Student: The target is a WG repeat-containing protein from Methylobacteriaceae. Its site mixes greasy side chains with charged ones and exposed backbone, so a nanobody has to cover the first without stranding polar groups away from water.

The target sequence is MSREIVRDRAGRVLGWYEDNGISGRINARDASGRWIGFYDKKLNETRDPGGRLLAKGNVLPSLIFRP

The starting nanobody is QVQLQESGGGLVQPGSSLRLSCAASGFDFDNVDLHWVRQAPGKGPEWVSSINGEEDTLNYATSVKGRFSISRDNPSKTLYLQMNSLRPEDSAVYYCARMPNGPEIIPDDDPGYRGQGTQVTVSS

Structure prediction before any mutation:
């Protein structure tokens, strides 16, 4: 399991990415630990937790960097 | 050591265009996804656009789609953002950022989106 923590410039946690190295997916979680979506590496697609397609490509930053 | 240097911002009138540049060094630029993030005063950072290393998958926030164009030049290790039809709500400090395309952990002290940024101010 690898994890990448995303912080704002003040050091506050905005969320993080998780990759278990098995599923072929990168998961995104918000600052409270809620699963908010994933990127499928094989299909090159980002989806929400219900599996709805959000975009081609990795747009997990769009789920974490919200004003 | 990772370095990102944004430039090209300025004070312009609504409807103007600007081209931002991000000069990068100290990492494998060609093989990572790159992003633009912006932060207006009193607001949290907002994702703007992304481009993958192969340059075949580009994405934009809905607020900028059709007006902004992301591109990269891998030989010169430079990321660009062409901003057309600028609006007052585009006013922000713009930062370039990298994200790994795989399971690698970026350490907490990695300055992946911590360049100084470049100020864009759109005002009549």
């Amino acid at each position: 399991m690898s994890r990448e923590i995303v912080r704002d410039r003040a050091g506050r946690v905005l969320g993080w990415y998780e990759d278990n190295g098995i599923s072929g997916r990168i998961n995104a979680r918000d600052a409270s630990g809620r699963w908010i979506g994933f990127y499928d590496k094989k299909l090159n697609e980002t989806r929400d937790p219900g599996g709805r397609l959000l975009a081609k490509g990795n747009v997990l930053p769009s789920l974490i960097f919200r004003p | 050591q990772v370095q990102l240097q944004e430039s090209g911002g300025g004070l312009v009138q609504p409807g103007s265009s600007l081209r931002l540049s991000c000069a990068a060094s100290g990492f494998d630029f060609d093989n990572v996804d790159l992003h633009w993030v912006r932060q207006a005063p009193g607001k949290g950072p907002e994702w703007v656009s992304s481009i993958n290393g192969e340059e075949d998958t580009l994405n934009y926030a809905t607020s900028v789609k059709g007006r902004f164009s992301i591109s990269r030049d891998n030989p010169s290790k430079t990321l660009y953002l062409q901003m057309n039809s600028l609006r007052p709500e585009d006013s922000a400090v713009y930062y370039c950022a990298r994200m790994p395309n795989g399971p690698e952990i970026i350490p907490d002290d990695d300055p992946g989106y911590r360049g100084q940024g470049t100020q864009v101010t759109v005002s009549s």

Where do they meet?

Tutor: All structures and outcomes here come from computation, not measurement. Numbering runs sequentially along each chain, not by an antibody scheme. The binder's framework Trp47 lies against target Val59, Pro61 and Ser62 and pairs its backbone with that of target Phe65. All three CDR loops contribute as well.

Student: The first step is H35Y/S50G/D108S. In the binder, CDR1's His35 rests on target Pro61, CDR2's Ser50 grazes target Asn58 and Val59, and CDR3's Asp108 forms a salt bridge with target Arg7. How does binding shift, if at all?

Tutor: Predicted binding shifts sharply downward. No reliable pose emerges, and the blame cannot be divided among the three changes.

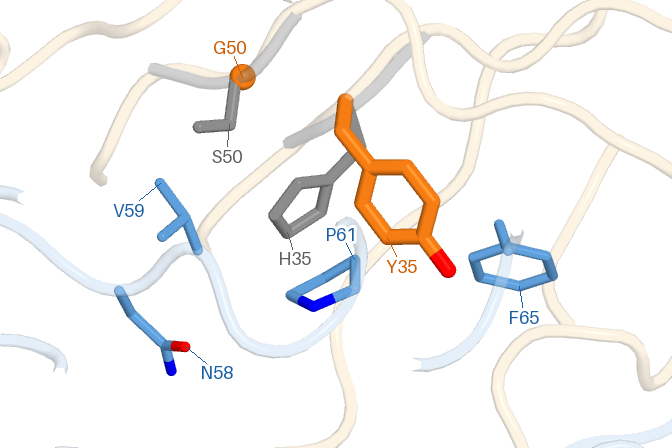
H35Y and S50G are laid onto the earlier pose, with old side chains gray, new ones orange, and target Asn58, Val59, Pro61 and Phe65 blue. The close-ups each come from a single predicted structure, whose polar contacts are dashed; only those that persist from model to model count as bonds in the text.

Student: The binder's Asn59, in CDR2, hydrogen-bonds to the backbone of target Lys56 and leans on target Val59. Does N59D lose or gain affinity relative to the running best?

Tutor: It loses a great deal of predicted affinity, and its placement is uncertain. Aspartate has a similar shape but cannot donate a hydrogen bond, so it may leave a charge facing a backbone carbonyl.

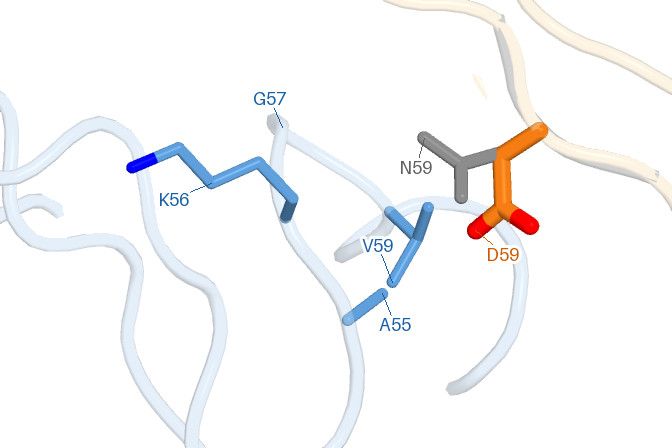
N59D is laid onto the earlier pose beside target Lys56 and Val59.

Student: S50Y puts a large aromatic where the binder's serine only brushes target Asn58 and Val59. Is complex formation favoured or disfavoured?

Tutor: Strongly disfavoured in the prediction. Tyrosine may reach too far for this space, though there is no dependable structure to confirm it.

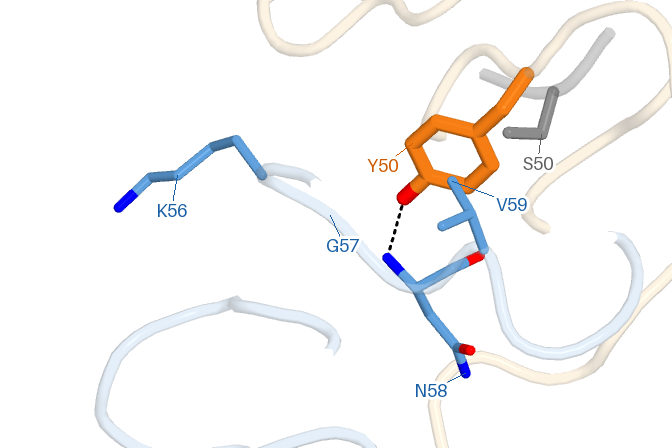
S50Y is shown with target Lys56, Gly57, Asn58 and Val59.

Student: N59S shortens the binder side chain that bonds to target Lys56's backbone. Does it bind less or more avidly than the running best?

Tutor: Less avidly, as modelled, with no settled pose. Since aspartate also does worse, the position probably benefits from both the reach and the donor group of asparagine.

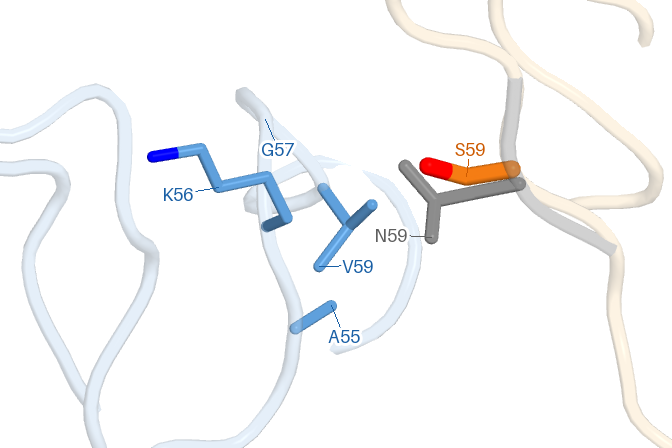
N59S is shown with target Ala55, Lys56, Gly57 and Val59.

Student: Thr57, in the binder's CDR2, hydrogen-bonds to target Asn44 and lies against target Lys56. Which way does binding move with T57D, if at all?

Tutor: Steeply downward, by prediction, and the new contacts are unclear. A nearby lysine does not guarantee a salt bridge. The contact may involve its hydrocarbon stem, a poor partner for a carboxylate.

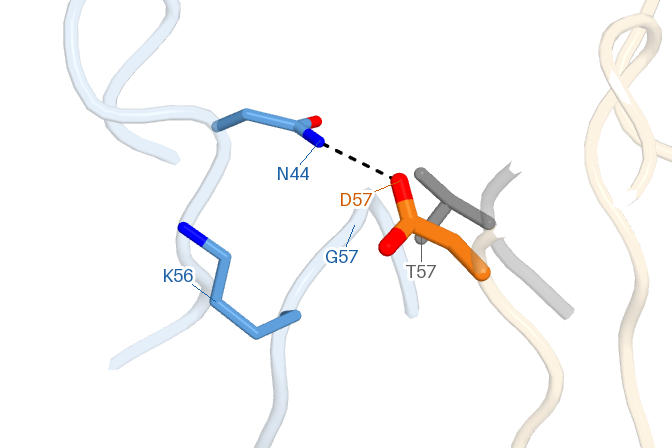
T57D appears beside target Asn44, Lys56 and Gly57.

Student: The binder's Glu104, in CDR3, skims target Ser2 and Glu4. Does E104Y lose or gain affinity?

Tutor: Neither, to judge by the prediction, so it is not kept. The pose shifts and binder Pro45 picks up target Leu14, but the tyrosine finds no lasting partner. This side chain seems to contribute little.

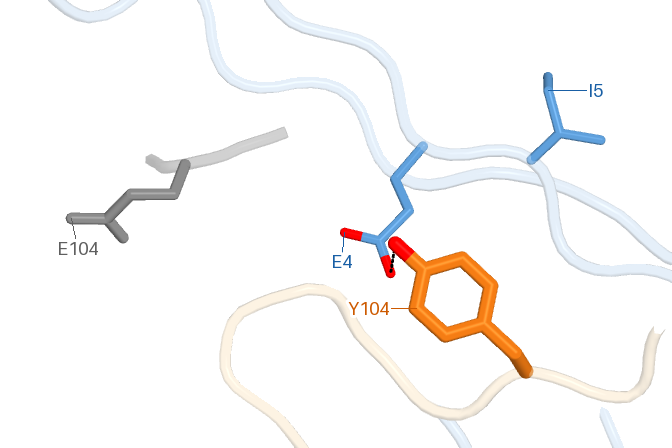
E104Y appears near target Glu4 and Ile5, with the old binder laid onto the new pose.

Student: Tyr113, in the binder's CDR3, hydrogen-bonds to target Arg7's backbone, uses its own backbone to bond with target Arg9, and presses on target Phe65. Does Y113D favour or disfavour the complex?

Tutor: The complex is predicted to be disfavoured, with no trustworthy pose. Aspartate presumably lacks both the ring that meets the phenylalanine and the length to reach the target backbone.

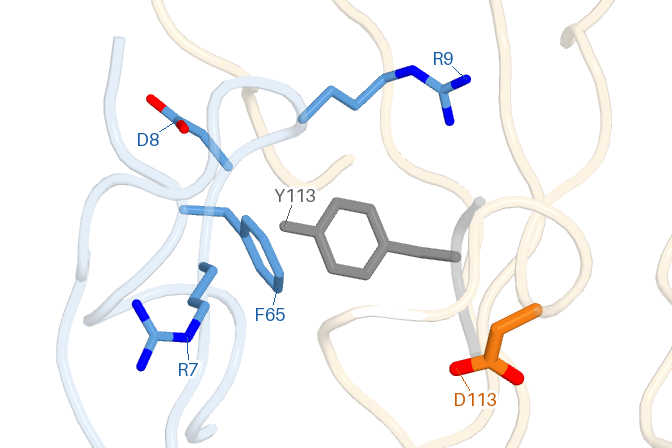
Y113D is laid onto the earlier pose by target Arg7, Asp8, Arg9 and Phe65.

Student: The binder's Met99, also in CDR3, nestles against target Tyr17 and Pro61. Does M99N bind less or more avidly?

Tutor: Less avidly is the expectation. The geometry is unresolved, but a short polar amide is probably a poor substitute for a flexible, greasy chain against those rings.

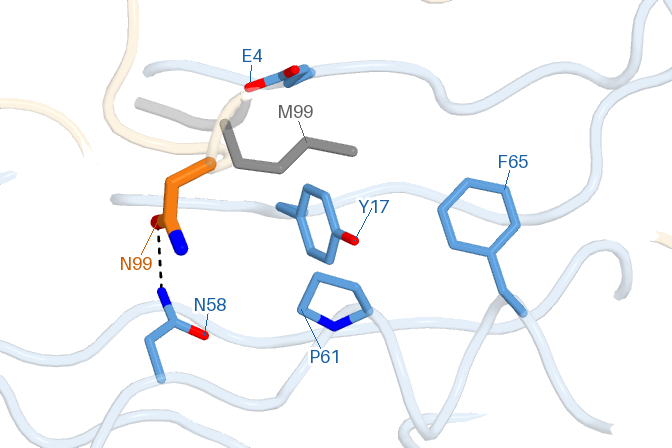
M99N is shown with target Tyr17, Pro61 and Phe65.

Student: Asp33, in the binder's CDR1, hardly reaches target Asn58. How does binding respond to D33E?

Tutor: Computed binding falls a long way, and no clear pose remains. So faint a contact does not explain why one extra methylene costs so much.

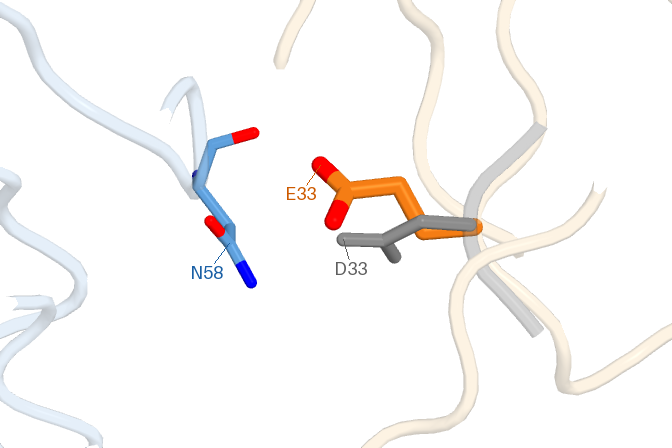
D33E appears next to target Asn58.

Student: N59F/M99W/Y113R replaces the binder's asparagine at target Lys56, methionine at target Tyr17 and Pro61, and tyrosine at target Phe65. Is affinity lost or gained?

Tutor: A large loss is predicted, and the binder cannot be placed reliably. A missing hydrogen bond, crowding, or a positive charge near target Arg7 and Arg9 could each contribute.

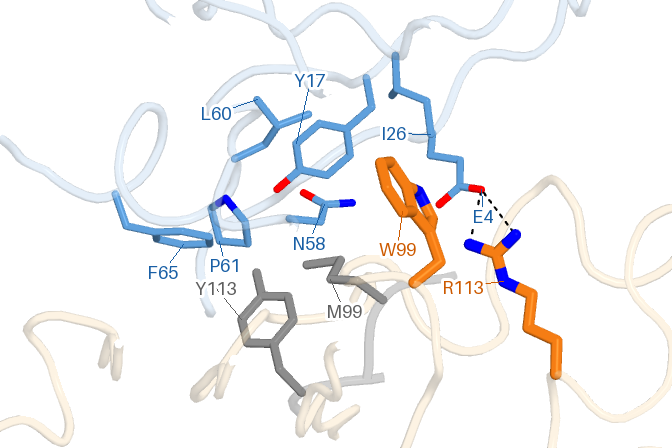
M99W and Y113R are shown with target Tyr17, Pro61 and Phe65.

Student: S50R/N59T/Y113E changes the binder's serine near target Asn58, along with that same asparagine and tyrosine. Is complex formation favoured or disfavoured?

Tutor: Heavily disfavoured, as computed, with no convincing pose. That fits the earlier losses at binder positions 59 and 113, though no change is isolated here. The starting design is still the running best.

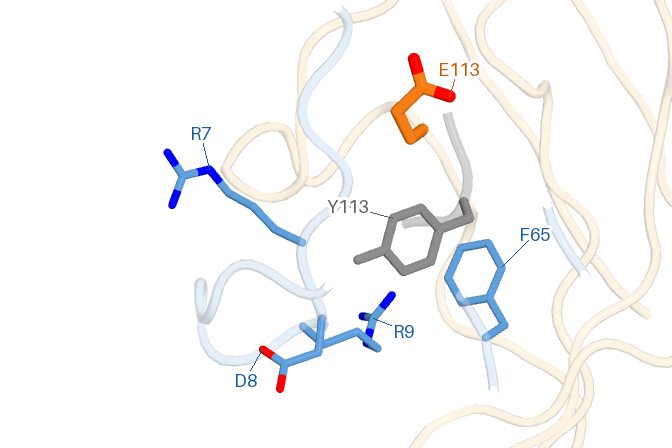
Y113E is laid onto the earlier pose near target Arg7, Asp8, Arg9 and Phe65.

Student: Pro100, in the binder's CDR3, sits against target Glu4. Does P100G bind less or more avidly?

Tutor: Far more avidly, by prediction, and it becomes the running best. The glycine's backbone hydrogen-bonds to target Glu4. Proline has no backbone NH and restricts the chain, so glycine plausibly supplies both a donor and the freedom to aim it.

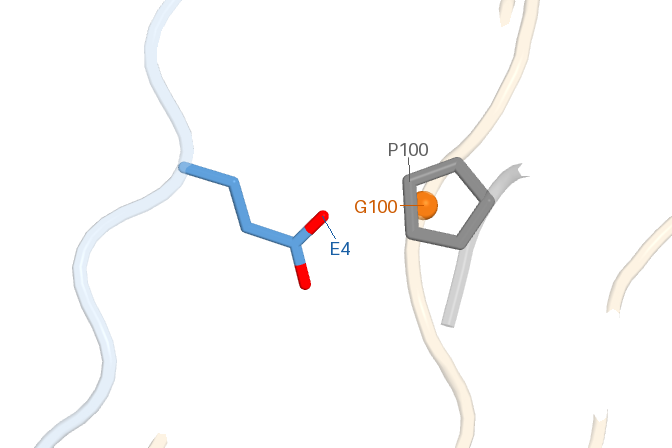
P100G appears beside target Glu4.

Student: On that design comes H35W/M99G/P111W. Binder His35 touches target Pro61, binder Met99 now meets target Tyr17, Asn58, Leu60 and Pro61, and CDR3's Pro111 grazes target Val6, Arg7 and Arg9. How does binding shift, if at all?

Tutor: Far downward in the model, leaving the pose in doubt. Stripping away the methionine's packing is a plausible cause, but either tryptophan could also interfere.

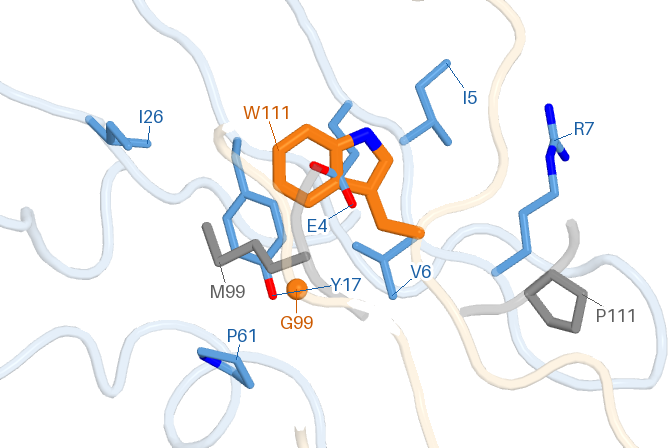
P111W and M99G are laid onto the earlier pose with target Val6, Arg7, Tyr17 and Pro61.

Student: In the running best, binder Asp108 only brushes target Arg7. Does D108S alone lose or gain affinity?

Tutor: It loses predicted affinity. The serine makes glancing contact with target Ile5 and Arg7, which explains little. Perhaps the aspartate's charge attracts the arginine even without a close salt bridge.

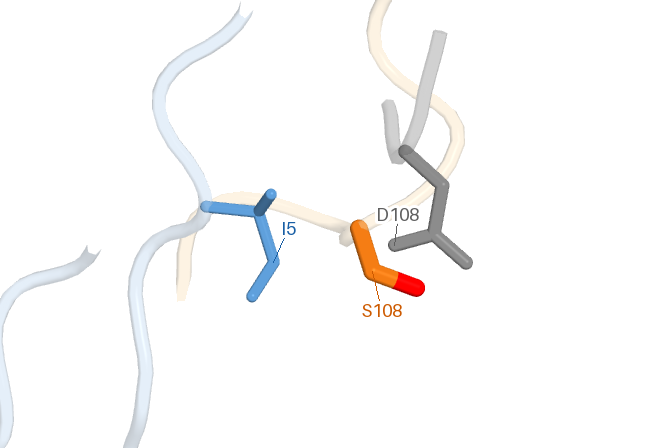
D108S is shown with target Ile5.

Student: Binder Ser50 now lies just within reach of target Asn58. Does S50H favour or disfavour the complex?

Tutor: Neither; predicted formation is about the same, so serine stays. Histidine settles against target Val59, while binder Thr57 loses its bond to target Asn44, possibly an even trade. A ring can apparently fit here, although tyrosine fares badly in the starting design.

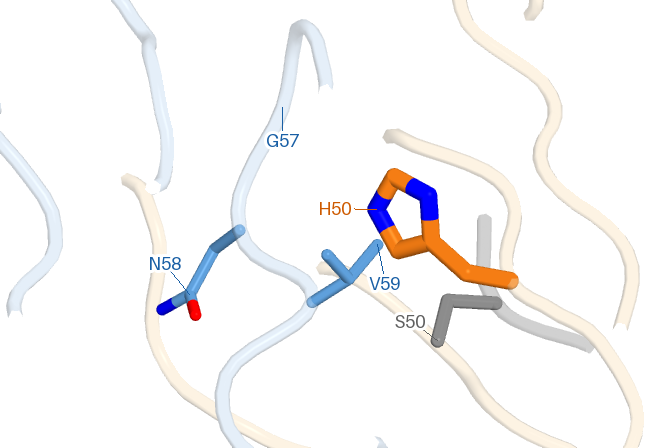
S50H appears with target Gly57, Asn58 and Val59.

Student: T57I replaces the binder threonine that bonds to target Asn44 and rests on target Lys56. Does it bind less or more avidly?

Tutor: More avidly, as modelled, and it is carried forward. Isoleucine gives up the hydrogen bond and lies against target Lys56 and Gly57. Elsewhere, binder Pro45 gains contact with target Asp8, and binder Met99 leaves target Asn58. Together with the aspartate result, this suggests that nonpolar packing matters more here than the bond.

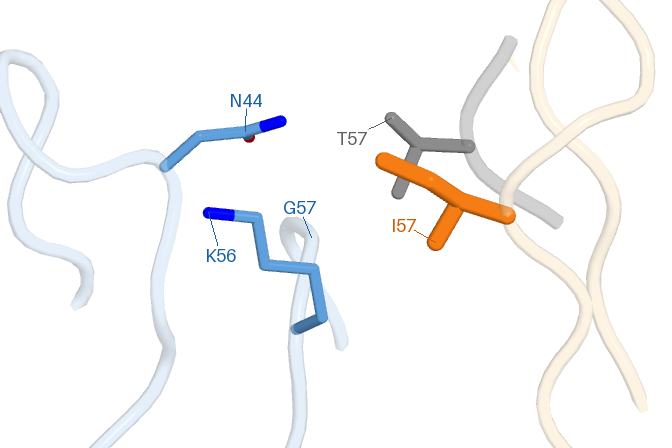
T57I is shown with target Asn44, Lys56 and Gly57.

Student: H35W, by itself, enlarges the binder ring that rests on target Pro61. What happens to binding?

Tutor: It is predicted to drop sharply. Tryptophan reaches both Pro61 and Phe65 on the target, but binder Pro45 loses target Asp8. The bulk may unseat neighbouring parts of the interface, which would also fit the loss in the step containing H35Y.

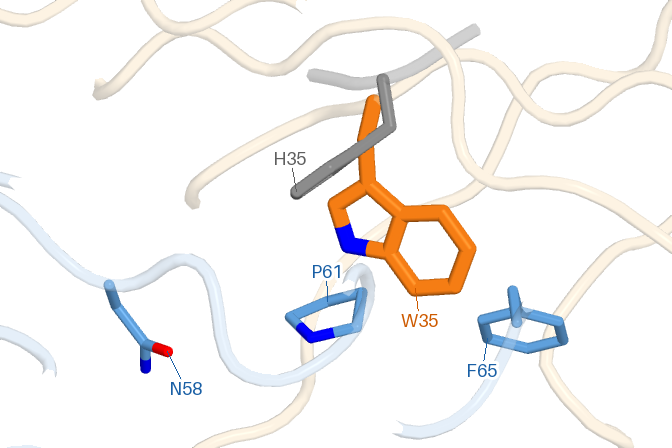
H35W appears beside target Asn58, Pro61 and Phe65.

Student: P103Q/E104T/P111M alters the binder's CDR3. Its Pro103 contacts target Ile26, its Glu104 skims target Glu4, and its Pro111 grazes target Arg7, Asp8 and Arg9. Is affinity lost or gained?

Tutor: Predicted affinity is gained, and all three are kept. The glutamine still meets target Ile26, while the threonine and methionine remain marginal. Binder Asn101 gains a backbone hydrogen bond to target Asn58 and packs against that residue and target Pro61, while binder Trp47 loses target Val59. Removing two prolines may let the loop resettle, but no single change can take the credit.

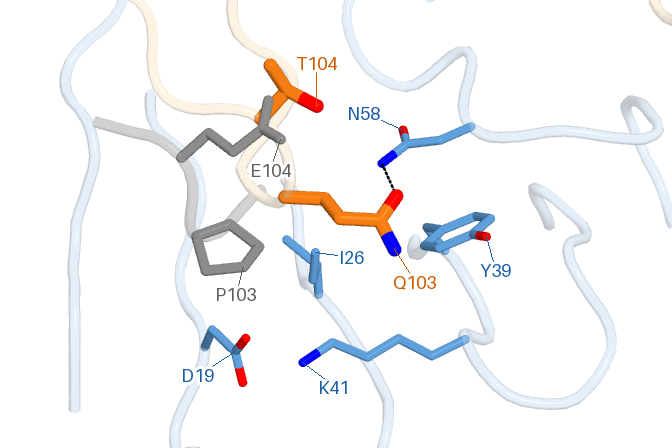
P103Q and E104T are shown with target Asp19, Ile26, Tyr39, Lys41 and Asn58.

Student: Which design is best overall?

Tutor: The one carrying T57I/P100G/P103Q/E104T/P111M. It is predicted to bind far better than the start, with a confidently modelled interface.

Its sequence is QVQLQESGGGLVQPGSSLRLSCAASGFDFDNVDLHWVRQAPGKGPEWVSSINGEEDILNYATSVKGRFSISRDNPSKTLYLQMNSLRPEDSAVYYCARMGNGQTIIPDDDMGYRGQGTQVTVSS

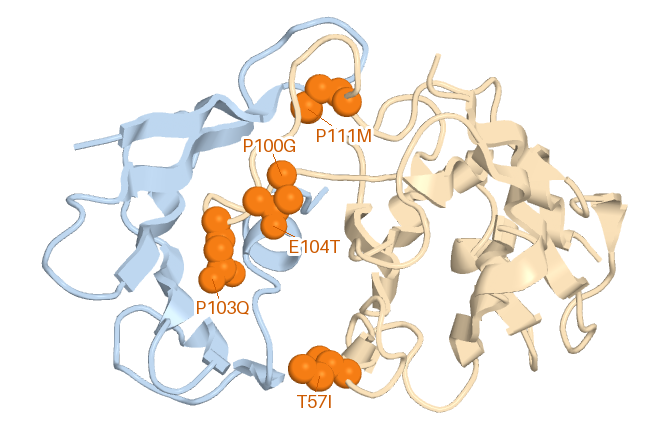
The final complex shows the target in pale blue and the binder in pale orange, with side chains that differ from the start as orange spheres.

Student: So what does this target want from a binder?

Tutor: The predictions favour covering target Pro61 and Phe65 with the binder's His35, Pro45, Trp47, Met99 and Tyr113. Among the changes tried, nothing beats a modest ring at 35, a flexible hydrophobe at 99 or an aromatic at 113. Beside target Lys56, they favour a branched nonpolar side chain at binder position 57 and an amide donor at 59, while an acid at binder position 108 seems useful near target Arg7.

They also favour a CDR3 with fewer prolines and backbone available for hydrogen bonds. In the final model, binder Asn101 bonds to target Asn58, and binder Gly102, rather than Gly100, bonds to target Glu4. The backbones of binder Tyr113 and Gly115 hold target Arg9.

On the binder, they argue against aspartate at 57, 59 or 113, glutamate at 33, tryptophan at 35, tyrosine at 50, and a short polar side chain at 99.